# Editing an antibody against a Chloropicon LYR protein

The target was the Complex 1 LYR protein domain-containing protein from Chloropicon.

Target sequence: MASSTQVGHLFRQYMRAAQKFPDVNVREFLKRRGREEFRKHANETDGTKLKKIITEGEKSIAMIERTSLVYGIYAPKHPSVLMK

Starting antibody Fv, numbered sequentially along each chain: VH: QVQLVQSGGEVKKPGASVKVSCKASGYNSDTHKISWVRQAPGQGLEWMGWIFQPLGITNYEQKFQGRVTMTTDTSTGTAYMELRSLTSDDTAVYYCARHDFYYEGGPYPNVMGVWGQGTTVTVSS VL: DIQLTQSPDSLAVSLGERATINCKSSQSLFDSQDNKNLLAWYQQKPGQPPKLLIYWASTRESGVPDRFSGSGSGTDFTLTISSLQAEDVAVYYCQQYGSSVYTFGGGTKVDIK

Co-folded model of the target and the binder:
């Protein structure tokens, strides 16, 4: 059964992933959005709703980490500034 | 070498909506992060928000939250900004701007390096 | 939100003389993670979109003449035009990018005396 402890762990994972994002403006936005979402669900006790929150949070973390890796290593699609 | 070409000027009545397009063209025309910035006559620059395509997210300035929608059409390389419930205070030139991209080994500057030509929106009774 | 205050609102400078524009931030713009001040300067000539001049407080964008320089750190920043040219008549804006939103200064109009 999903629990408030799992949501707390998820929030810490999310914040770690967001903190690694290379674009400072996007990074601060992700952190702000994460704090807002955590507060919104802090007192949730319904197991079905908690499972959905965890599943959606895990997808978000994976997407942030994948995008951060690509942006943090190289410019994969848009080298136009460098080609000036 | 990338250019941002915006749709033409528009005249609107109070209460209407406007949708401005911003098409990236030229070499390496894909864009990941587009901001919209407006400028009322004789006034300074006002950032409205951005769309960040890689994560499918938008970030709107509080003043515009609920009235603005920013989208992209990746098949045409076009960004859109729709502003609803217009008042005379929304009369301005609306710019799109592309943020710089990342390169190997370092953080990129997070600034608006390429700007569209601007779209004048006039809201009058 | 971080507020940026530019001074002066306008100035007139003789051709070939130094123009100095100040930008003060309500909060520090220093990012210790990257060791950079997250401030940019833009130039806007009449009837044109803004053009990026300086980022990271002091780094010139490609193609920007050497007479433009940026300095400062933390909360106090300066744009200097060392020898004003006729084509430098414009409004100059500072802009912070150190938070989840962007903020522009109010602008400084530079004219030839």
């Amino acid at each position: 059964m999903a629990s408030s402890t799992q949501v707390g762990h998820l929030f810490r994972q999310y914040m770690r992933a967001a903190q690694k994002f290379p674009d400072v403006n996007v990074r601060e936005f992700l952190k702000r959005r994460g704090r807002e979402e955590f507060r919104k669900h802090a007192n949730e006790t319904d197991g079905t709703k908690l499972k959905k929150i965890i599943t959606e949070g895990e997808k978000s973390i994976a997407m942030i980490e994948r995008t951060s890796l690509v942006y943090g290593i190289y410019a994969p699609k848009h080298p136009s500034v460098l080609m000036k | 070498q990338v250019q941002l070409v915006q749709s033409g000027g528009e005249v609107k009545k109070p209460g209407a909506s406007v949708k401005v397009s911003c098409k990236a063209s030229g070499y390496n025309s894909d864009t990941h992060k587009i901001s919209w910035v407006r400028q009322a006559p004789g006034q300074g620059l006002e950032w409205m928000g951005w769309i960040f395509q890689p994560l499918g997210i938008t970030n709107y300035e509080q003043k515009f939250q609920g009235r603005v929608t920013m989208t992209t059409d990746t098949s045409t390389g076009t960004a859109y900004m729709e502003l609803r419930s217009l008042t005379s205070d929304d009369t301005a030139v609306y710019y799109c701007a592309r943020h710089d991209f990342y390169y190997e080994g370092g953080p990129y500057p997070n600034v608006m390096g390429v700007w569209g030509q601007g779209t004048t929106v006039t809201v009058s009774s | 939100d971080i507020q940026l205050t530019q001074s002066p609102d306008s100035l007139a400078v003789s051709l070939g003389e130094r123009a100095t524009i100040n930008c003060k931030s309500s909060q520090s713009l220093f990012d210790s993670q990257d060791n950079k001040n997250l401030l940019a300067w833009y130039q806007q000539k009449p009837g044109q979109p803004p053009k990026l001049l300086i980022y990271w407080a002091s780094t010139r964008e490609s193609g920007v003449p050497d007479r433009f320089s940026g300095s400062g750190s933390g909360t106090d920043f300066t744009l200097t035009i060392s020898s004003l040219q006729a084509e430098d008549v414009a409004v100059y804006y500072c802009q912070q990018y150190g938070s989840s939103v962007y903020t522009f200064g109010g602008g400084t109009k530079v004219d030839i005396k």

All structures and outcomes here were computed, and none was measured by experiment.

## The light-chain CDR3 and heavy-chain loops

The first variant changed heavy-chain Thr31 to Leu and light-chain Asp31 to Asn, Ser99 to Thr and Ser100 to Asp. It outperformed the start in silico and became the working design.

Light-chain Ser100 had hydrogen-bonded to target Arg32. Asp made this a salt bridge and still lay against target Glu28 and Phe29, although a backbone hydrogen bond to target Asn25 was lost. Light-chain Thr99 kept its own backbone bond to that residue, and neither position 31 made firm contact. Pairing opposite charges plausibly helped, but no edit was isolated.

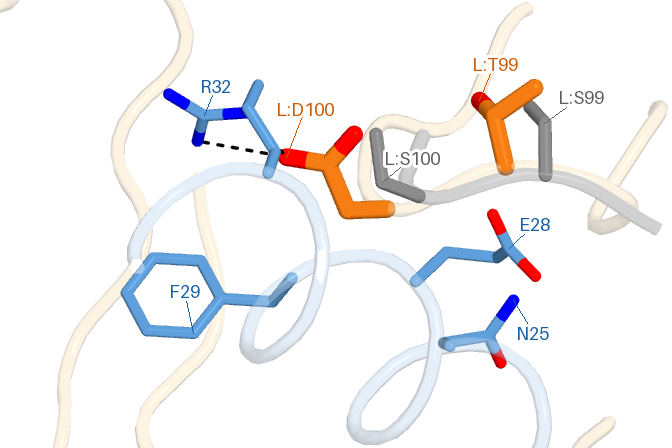
Light-chain Ser100 to Asp and Ser99 to Thr beside target Asn25, Glu28, Phe29 and Arg32, with old side chains gray, new ones orange and target residues blue. Here and below, any dashes link polar atoms that lie close in one sampled model; only those that persist from model to model count as bonds in the text.

Next came heavy-chain Phe101 to Tyr and Tyr103 to Val, with light-chain Gly98 to Glu and Tyr102 to Trp. The set was predicted to be harmless but no improvement, and was not kept. Heavy-chain Val103 lost tyrosine's contact with target Gly72. Light-chain Trp102 stayed against target Asn25 without the former hydrogen bond. These losses were apparently minor, or offset by new packing from heavy-chain Trp50 and Phe52.

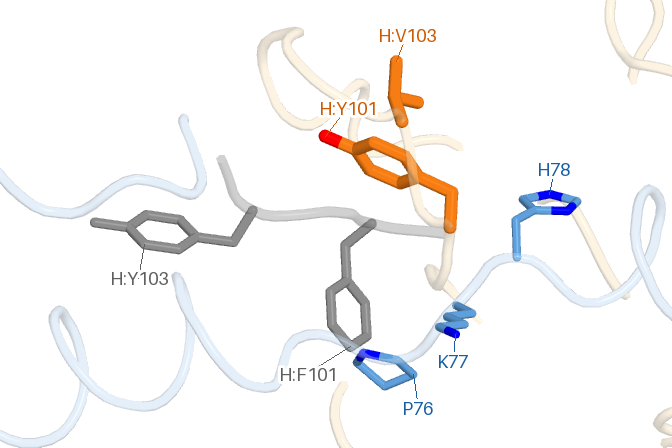
Heavy-chain Phe101 to Tyr and Tyr103 to Val near target Pro76, Lys77 and His78, with the old binder overlaid on the new pose.

Heavy-chain Lys33 to Pro and Phe101 to Met, with light-chain Tyr55 to Phe, were predicted to diminish binding and were dropped. Heavy-chain Lys33 had formed a salt bridge with target Asp23 and a hydrogen bond with target Asn25. Proline could supply neither, which probably outweighed the closer fit of heavy-chain Met101 against target Tyr71.

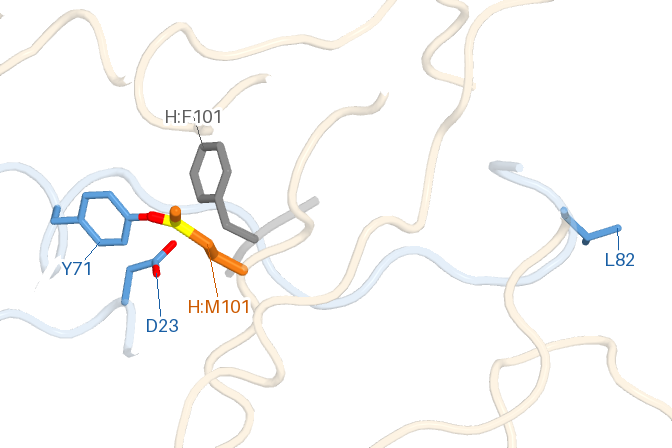
Heavy-chain Phe101 to Met with target Asp23, Tyr71 and Leu82.

## The CDR3 loops around target Pro22 and Asn25

A variant combining heavy-chain Tyr108 to Val with light-chain Tyr97 to Arg and Gly98 to Val was about level by the score, so the working design stood. Heavy-chain Tyr108 had covered target Pro22, Asp23 and Tyr71, whereas the smaller valine reached only the proline. Light-chain position 97 still bonded to target Asn25 through its backbone, an interaction that needs no particular side chain.

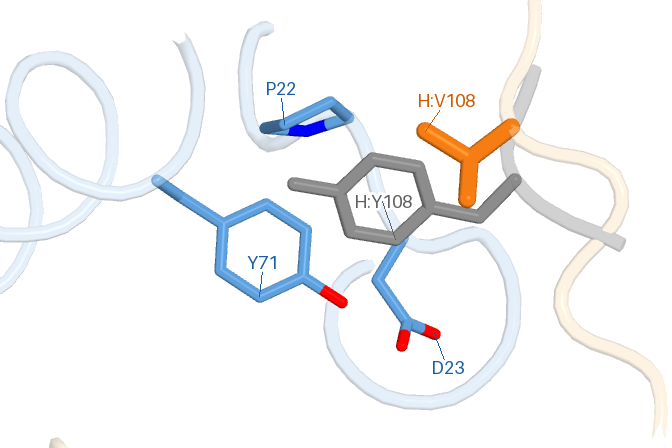
Heavy-chain Tyr108 to Val beside target Pro22, Asp23 and Tyr71.

Heavy-chain Tyr108 to Val returned alongside light-chain Val101 to Phe and Tyr102 to Leu. This variant was expected to be a stronger binder and became the working design.

Light-chain Val101 had made no lasting contact, but Phe reached target Arg32, and aromatic rings generally sit well against arginine's flat, charged end. Light-chain Leu102 gave up a hydrogen bond to target Asn25, while heavy-chain Val108 rested on target Pro22 and Asp23. Because that valine had also appeared in the preceding tie, the light-chain pair seemed the likelier source of the gain.

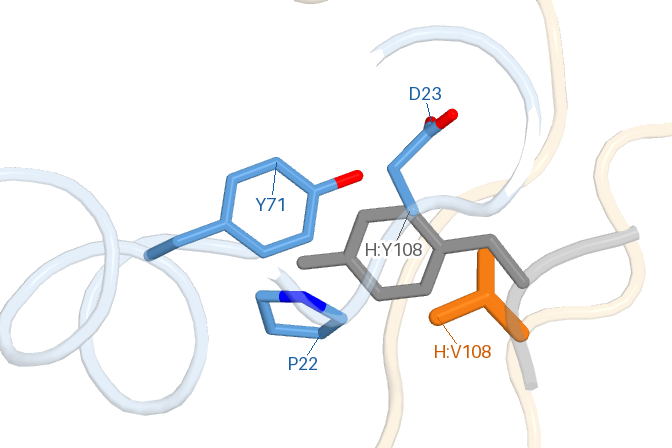
Heavy-chain Tyr108 to Val in this variant, with target Pro22, Asp23 and Tyr71.

## Around target Asp23, Arg27 and Arg32

Heavy-chain Lys33 to Trp and Asp100 to Gln, with light-chain Glu61 to His and Ser62 to Trp, were predicted to be very harmful and were discarded. Heavy-chain Trp33 lay against target Asp23 and Val26 but lacked lysine's salt bridge and hydrogen bond. New contacts with target Met83 and Lys84 evidently did not compensate. As with proline, the result suggested that this position needed its polar interactions.

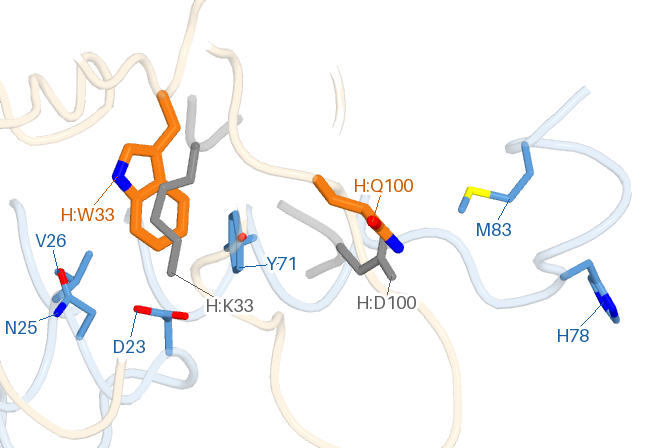
Heavy-chain Lys33 to Trp and Asp100 to Gln near target Asp23, Asn25, Val26 and Met83.

The next variant carried heavy-chain Asp100 to Leu and Asn110 to Phe, plus light-chain Asp34 to Trp and Glu61 to Gln. It underperformed in silico and was set aside. Both new aromatic side chains met target Pro22, but the salt bridge from light-chain Asp34 to target Arg27 disappeared. The antibody also shifted, and light-chain Gln33 exchanged its hydrogen bonding with target Gln19 for a bond to target Arg27. Added bulk seemed a poor substitute for the original polar pairings.

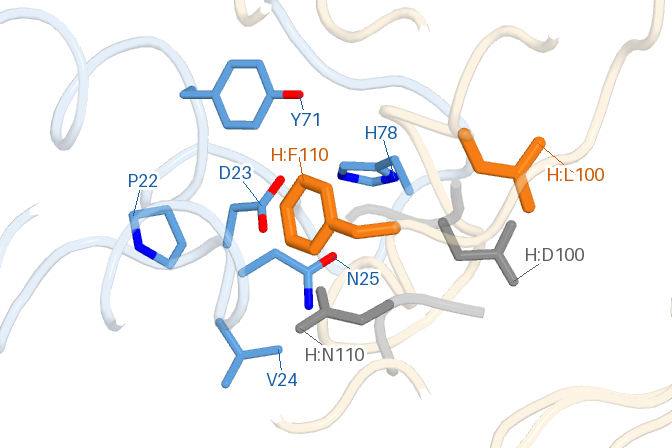
Heavy-chain Asn110 to Phe and Asp100 to Leu near target Pro22, Asp23 and Tyr71.

Heavy-chain Asp100 to Ile, with light-chain Glu61 to Gln and Asp100 to Ser, was inferior by the score and was not adopted. Restoring the serine reduced the salt bridge with target Arg32 to a hydrogen bond, consistent with the reading of the first variant. However, this variant and the previous one both removed heavy-chain Asp100 and light-chain Glu61, which may have mattered despite making little or no contact.

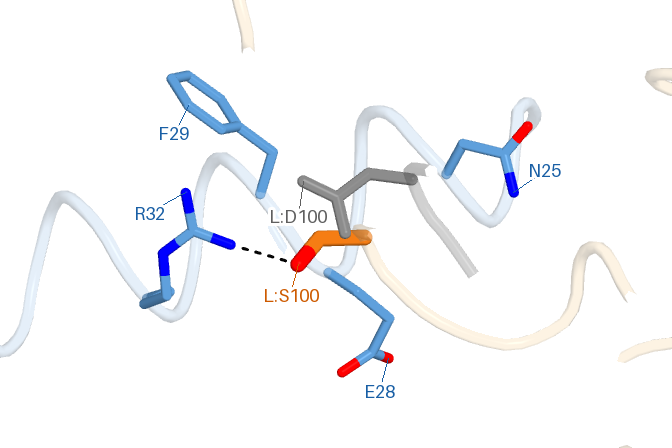
Light-chain Asp100 to Ser beside target Asn25, Glu28, Phe29 and Arg32.

## The heavy-chain CDR2

Heavy-chain Phe52 to Leu, with light-chain Tyr55 to Phe and Arg60 to Ser, was expected to give a weaker binder and was dropped. Heavy-chain Phe52 had spanned target Phe21, Val26 and Tyr71. Leucine retained only the valine contact, and the binding position moved. Hydrophobicity alone seemed insufficient here without the ring's breadth.

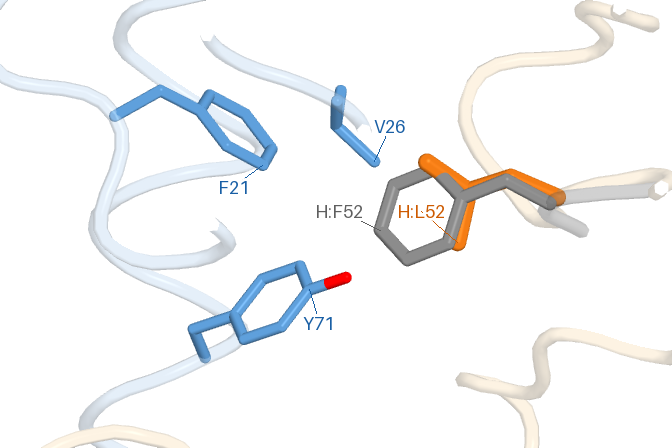
Heavy-chain Phe52 to Leu among target Phe21, Val26 and Tyr71.

Heavy-chain His32 to Leu and Trp50 to Val came with light-chain Tyr55 to Thr and Leu102 to His. The variant was far inferior by the score, leaving the working design unchanged. Heavy-chain Trp50 had covered target Asn25, Val26 and Phe29, and heavy-chain His32 had met target Tyr71. Neither replacement held any contact. The antibody moved, and heavy-chain Lys33 and Asn59 lost hydrogen bonds, so the large rings may also have kept their neighbors aligned.

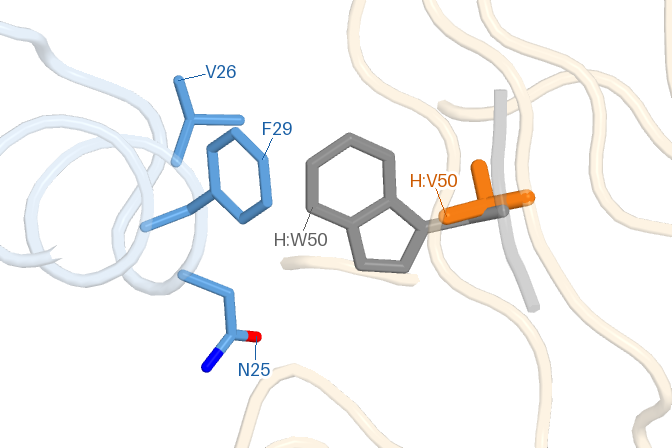
Heavy-chain Trp50 to Val beside target Asn25, Val26 and Phe29.

Heavy-chain Leu55 to Arg and Glu104 to Asp, with light-chain Leu102 to Glu, were predicted to be harmful and were not kept. Heavy-chain Leu55 had nestled among target Phe21, Leu30, Met63 and Thr67. Arginine hydrogen-bonded to the threonine but left the first two residues and brought its positive charge near target Arg66. Lost hydrophobic packing and charge repulsion were both plausible costs.

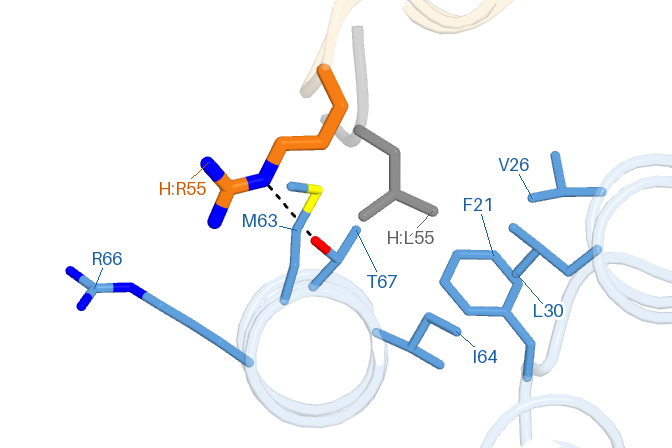
Heavy-chain Leu55 to Arg among target Phe21, Leu30, Met63, Arg66 and Thr67.

Another variant joined heavy-chain Asn28 to Trp, Phe52 to Val and Leu55 to Asp with light-chain Tyr97 to Phe. It underperformed severely in silico and was rejected. The complex could not be modelled reliably, so its contacts were unknown. Shrinking one of the hydrophobic residues facing target Phe21 while charging the other was a likely cause.

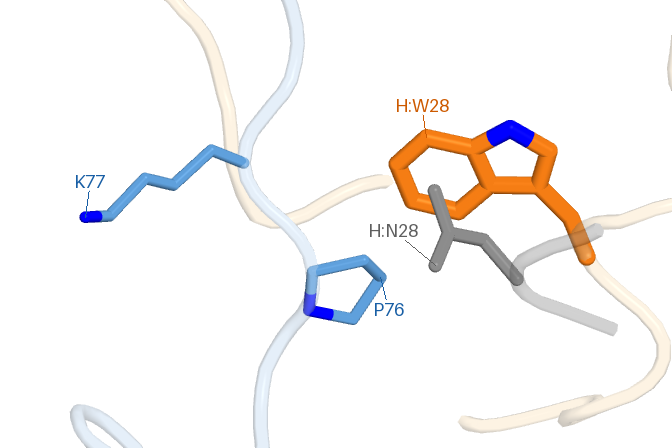
Heavy-chain Asn28 to Trp near target Pro76 and Lys77, with the variant overlaid on the earlier design's pose.

## The loops around target Asn25 and Tyr71

Heavy-chain Pro54 to Ala and Pro109 to Val, with light-chain Tyr97 to Arg, were predicted to boost binding and entered the working design.

The edited residues' contacts did not explain the gain. Heavy-chain Ala54 only grazed the target, heavy-chain Val109 made no stable contact, and light-chain Arg97 kept the backbone bond to target Asn25. Replacing the prolines may have let the loops resettle. In the shifted complex, heavy-chain Leu31 met target Tyr71 as heavy-chain His32 and Phe52 left it, and heavy-chain Lys33 and Tyr102 reached target Val26 and His78, respectively.

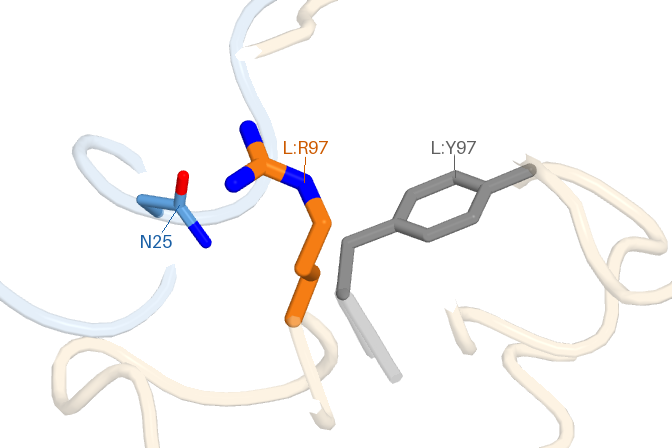
Light-chain Tyr97 to Arg beside target Asn25.

Heavy-chain Leu31 to Pro, Lys33 to Arg and Val108 to Gly, with light-chain Gly98 to Asn, were expected to weaken binding and were dropped. Heavy-chain Arg33 preserved lysine's contacts, including the salt bridge. The likelier cost was lost packing: heavy-chain Pro31 largely withdrew from target Tyr71 and Tyr74, and heavy-chain Gly108 had no side chain to offer target Pro22 and Tyr71.

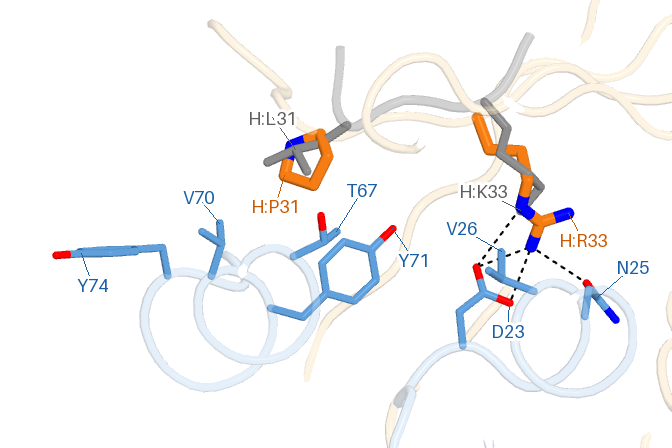
Heavy-chain Lys33 to Arg and Leu31 to Pro near target Asp23, Asn25, Tyr71 and Tyr74.

Heavy-chain Leu55 to Ala and Asn110 to Tyr, with light-chain Asp34 to Ala, were predicted to diminish binding greatly and were discarded. No dependable bound arrangement emerged. The original residues had supplied, respectively, packing around target Phe21 and Leu30, a hydrogen bond to target Asp23 and a salt bridge to target Arg27. Any of these losses could have contributed.

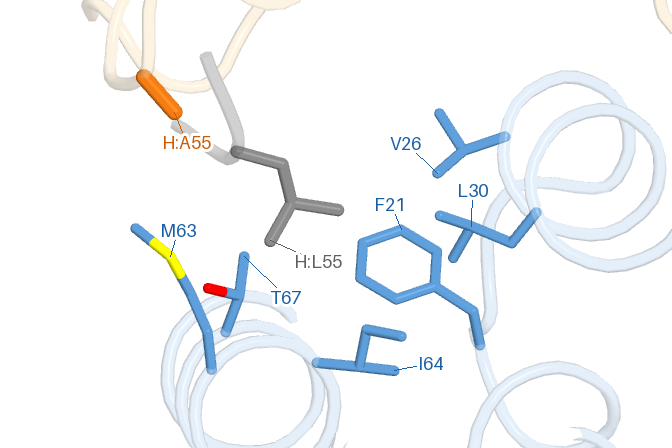
Heavy-chain Leu55 to Ala near target Phe21, Leu30, Met63 and Thr67, with the variant overlaid on the earlier design's pose.

## The whole interface

The best design overall was far superior to the start by the score, and its interface was confidently predicted. It carried heavy-chain Leu31, Ala54, Val108 and Val109, and light-chain Asn31, Arg97, Thr99, Asp100, Phe101 and Leu102.

Final sequence: VH: QVQLVQSGGEVKKPGASVKVSCKASGYNSDLHKISWVRQAPGQGLEWMGWIFQALGITNYEQKFQGRVTMTTDTSTGTAYMELRSLTSDDTAVYYCARHDFYYEGGPVVNVMGVWGQGTTVTVSS VL: DIQLTQSPDSLAVSLGERATINCKSSQSLFNSQDNKNLLAWYQQKPGQPPKLLIYWASTRESGVPDRFSGSGSGTDFTLTISSLQAEDVAVYYCQQRGTDFLTFGGGTKVDIK

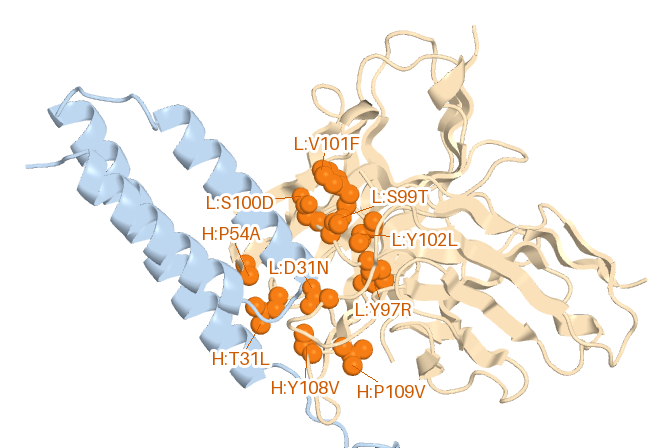
The final complex, with the target pale blue, the binder pale orange and side chains that differ from the start as orange spheres.

Since edits always came in groups, preferences at single positions remained inferences. The predictions favored a hydrophobic heavy-chain center: large aromatics at 50 and 52 and leucine at 55, covering target Phe21, Val26, Phe29, Leu30 and Met63. Nonpolar side chains at heavy-chain 31 and 108 extended that packing to target Tyr71, Tyr74 and Pro22.

Around this center they favored complementary charges, with a positive residue at heavy-chain 33 for target Asp23 and acidic residues at light-chain 34 and 100 for target Arg27 and Arg32. An aromatic at light-chain 101 also suited target Arg32, while the light-chain CDR3 backbone held target Asn25. They disfavored shrinking the central hydrophobic residues, placing a charge at heavy-chain 55 and trading salt bridges for bulk.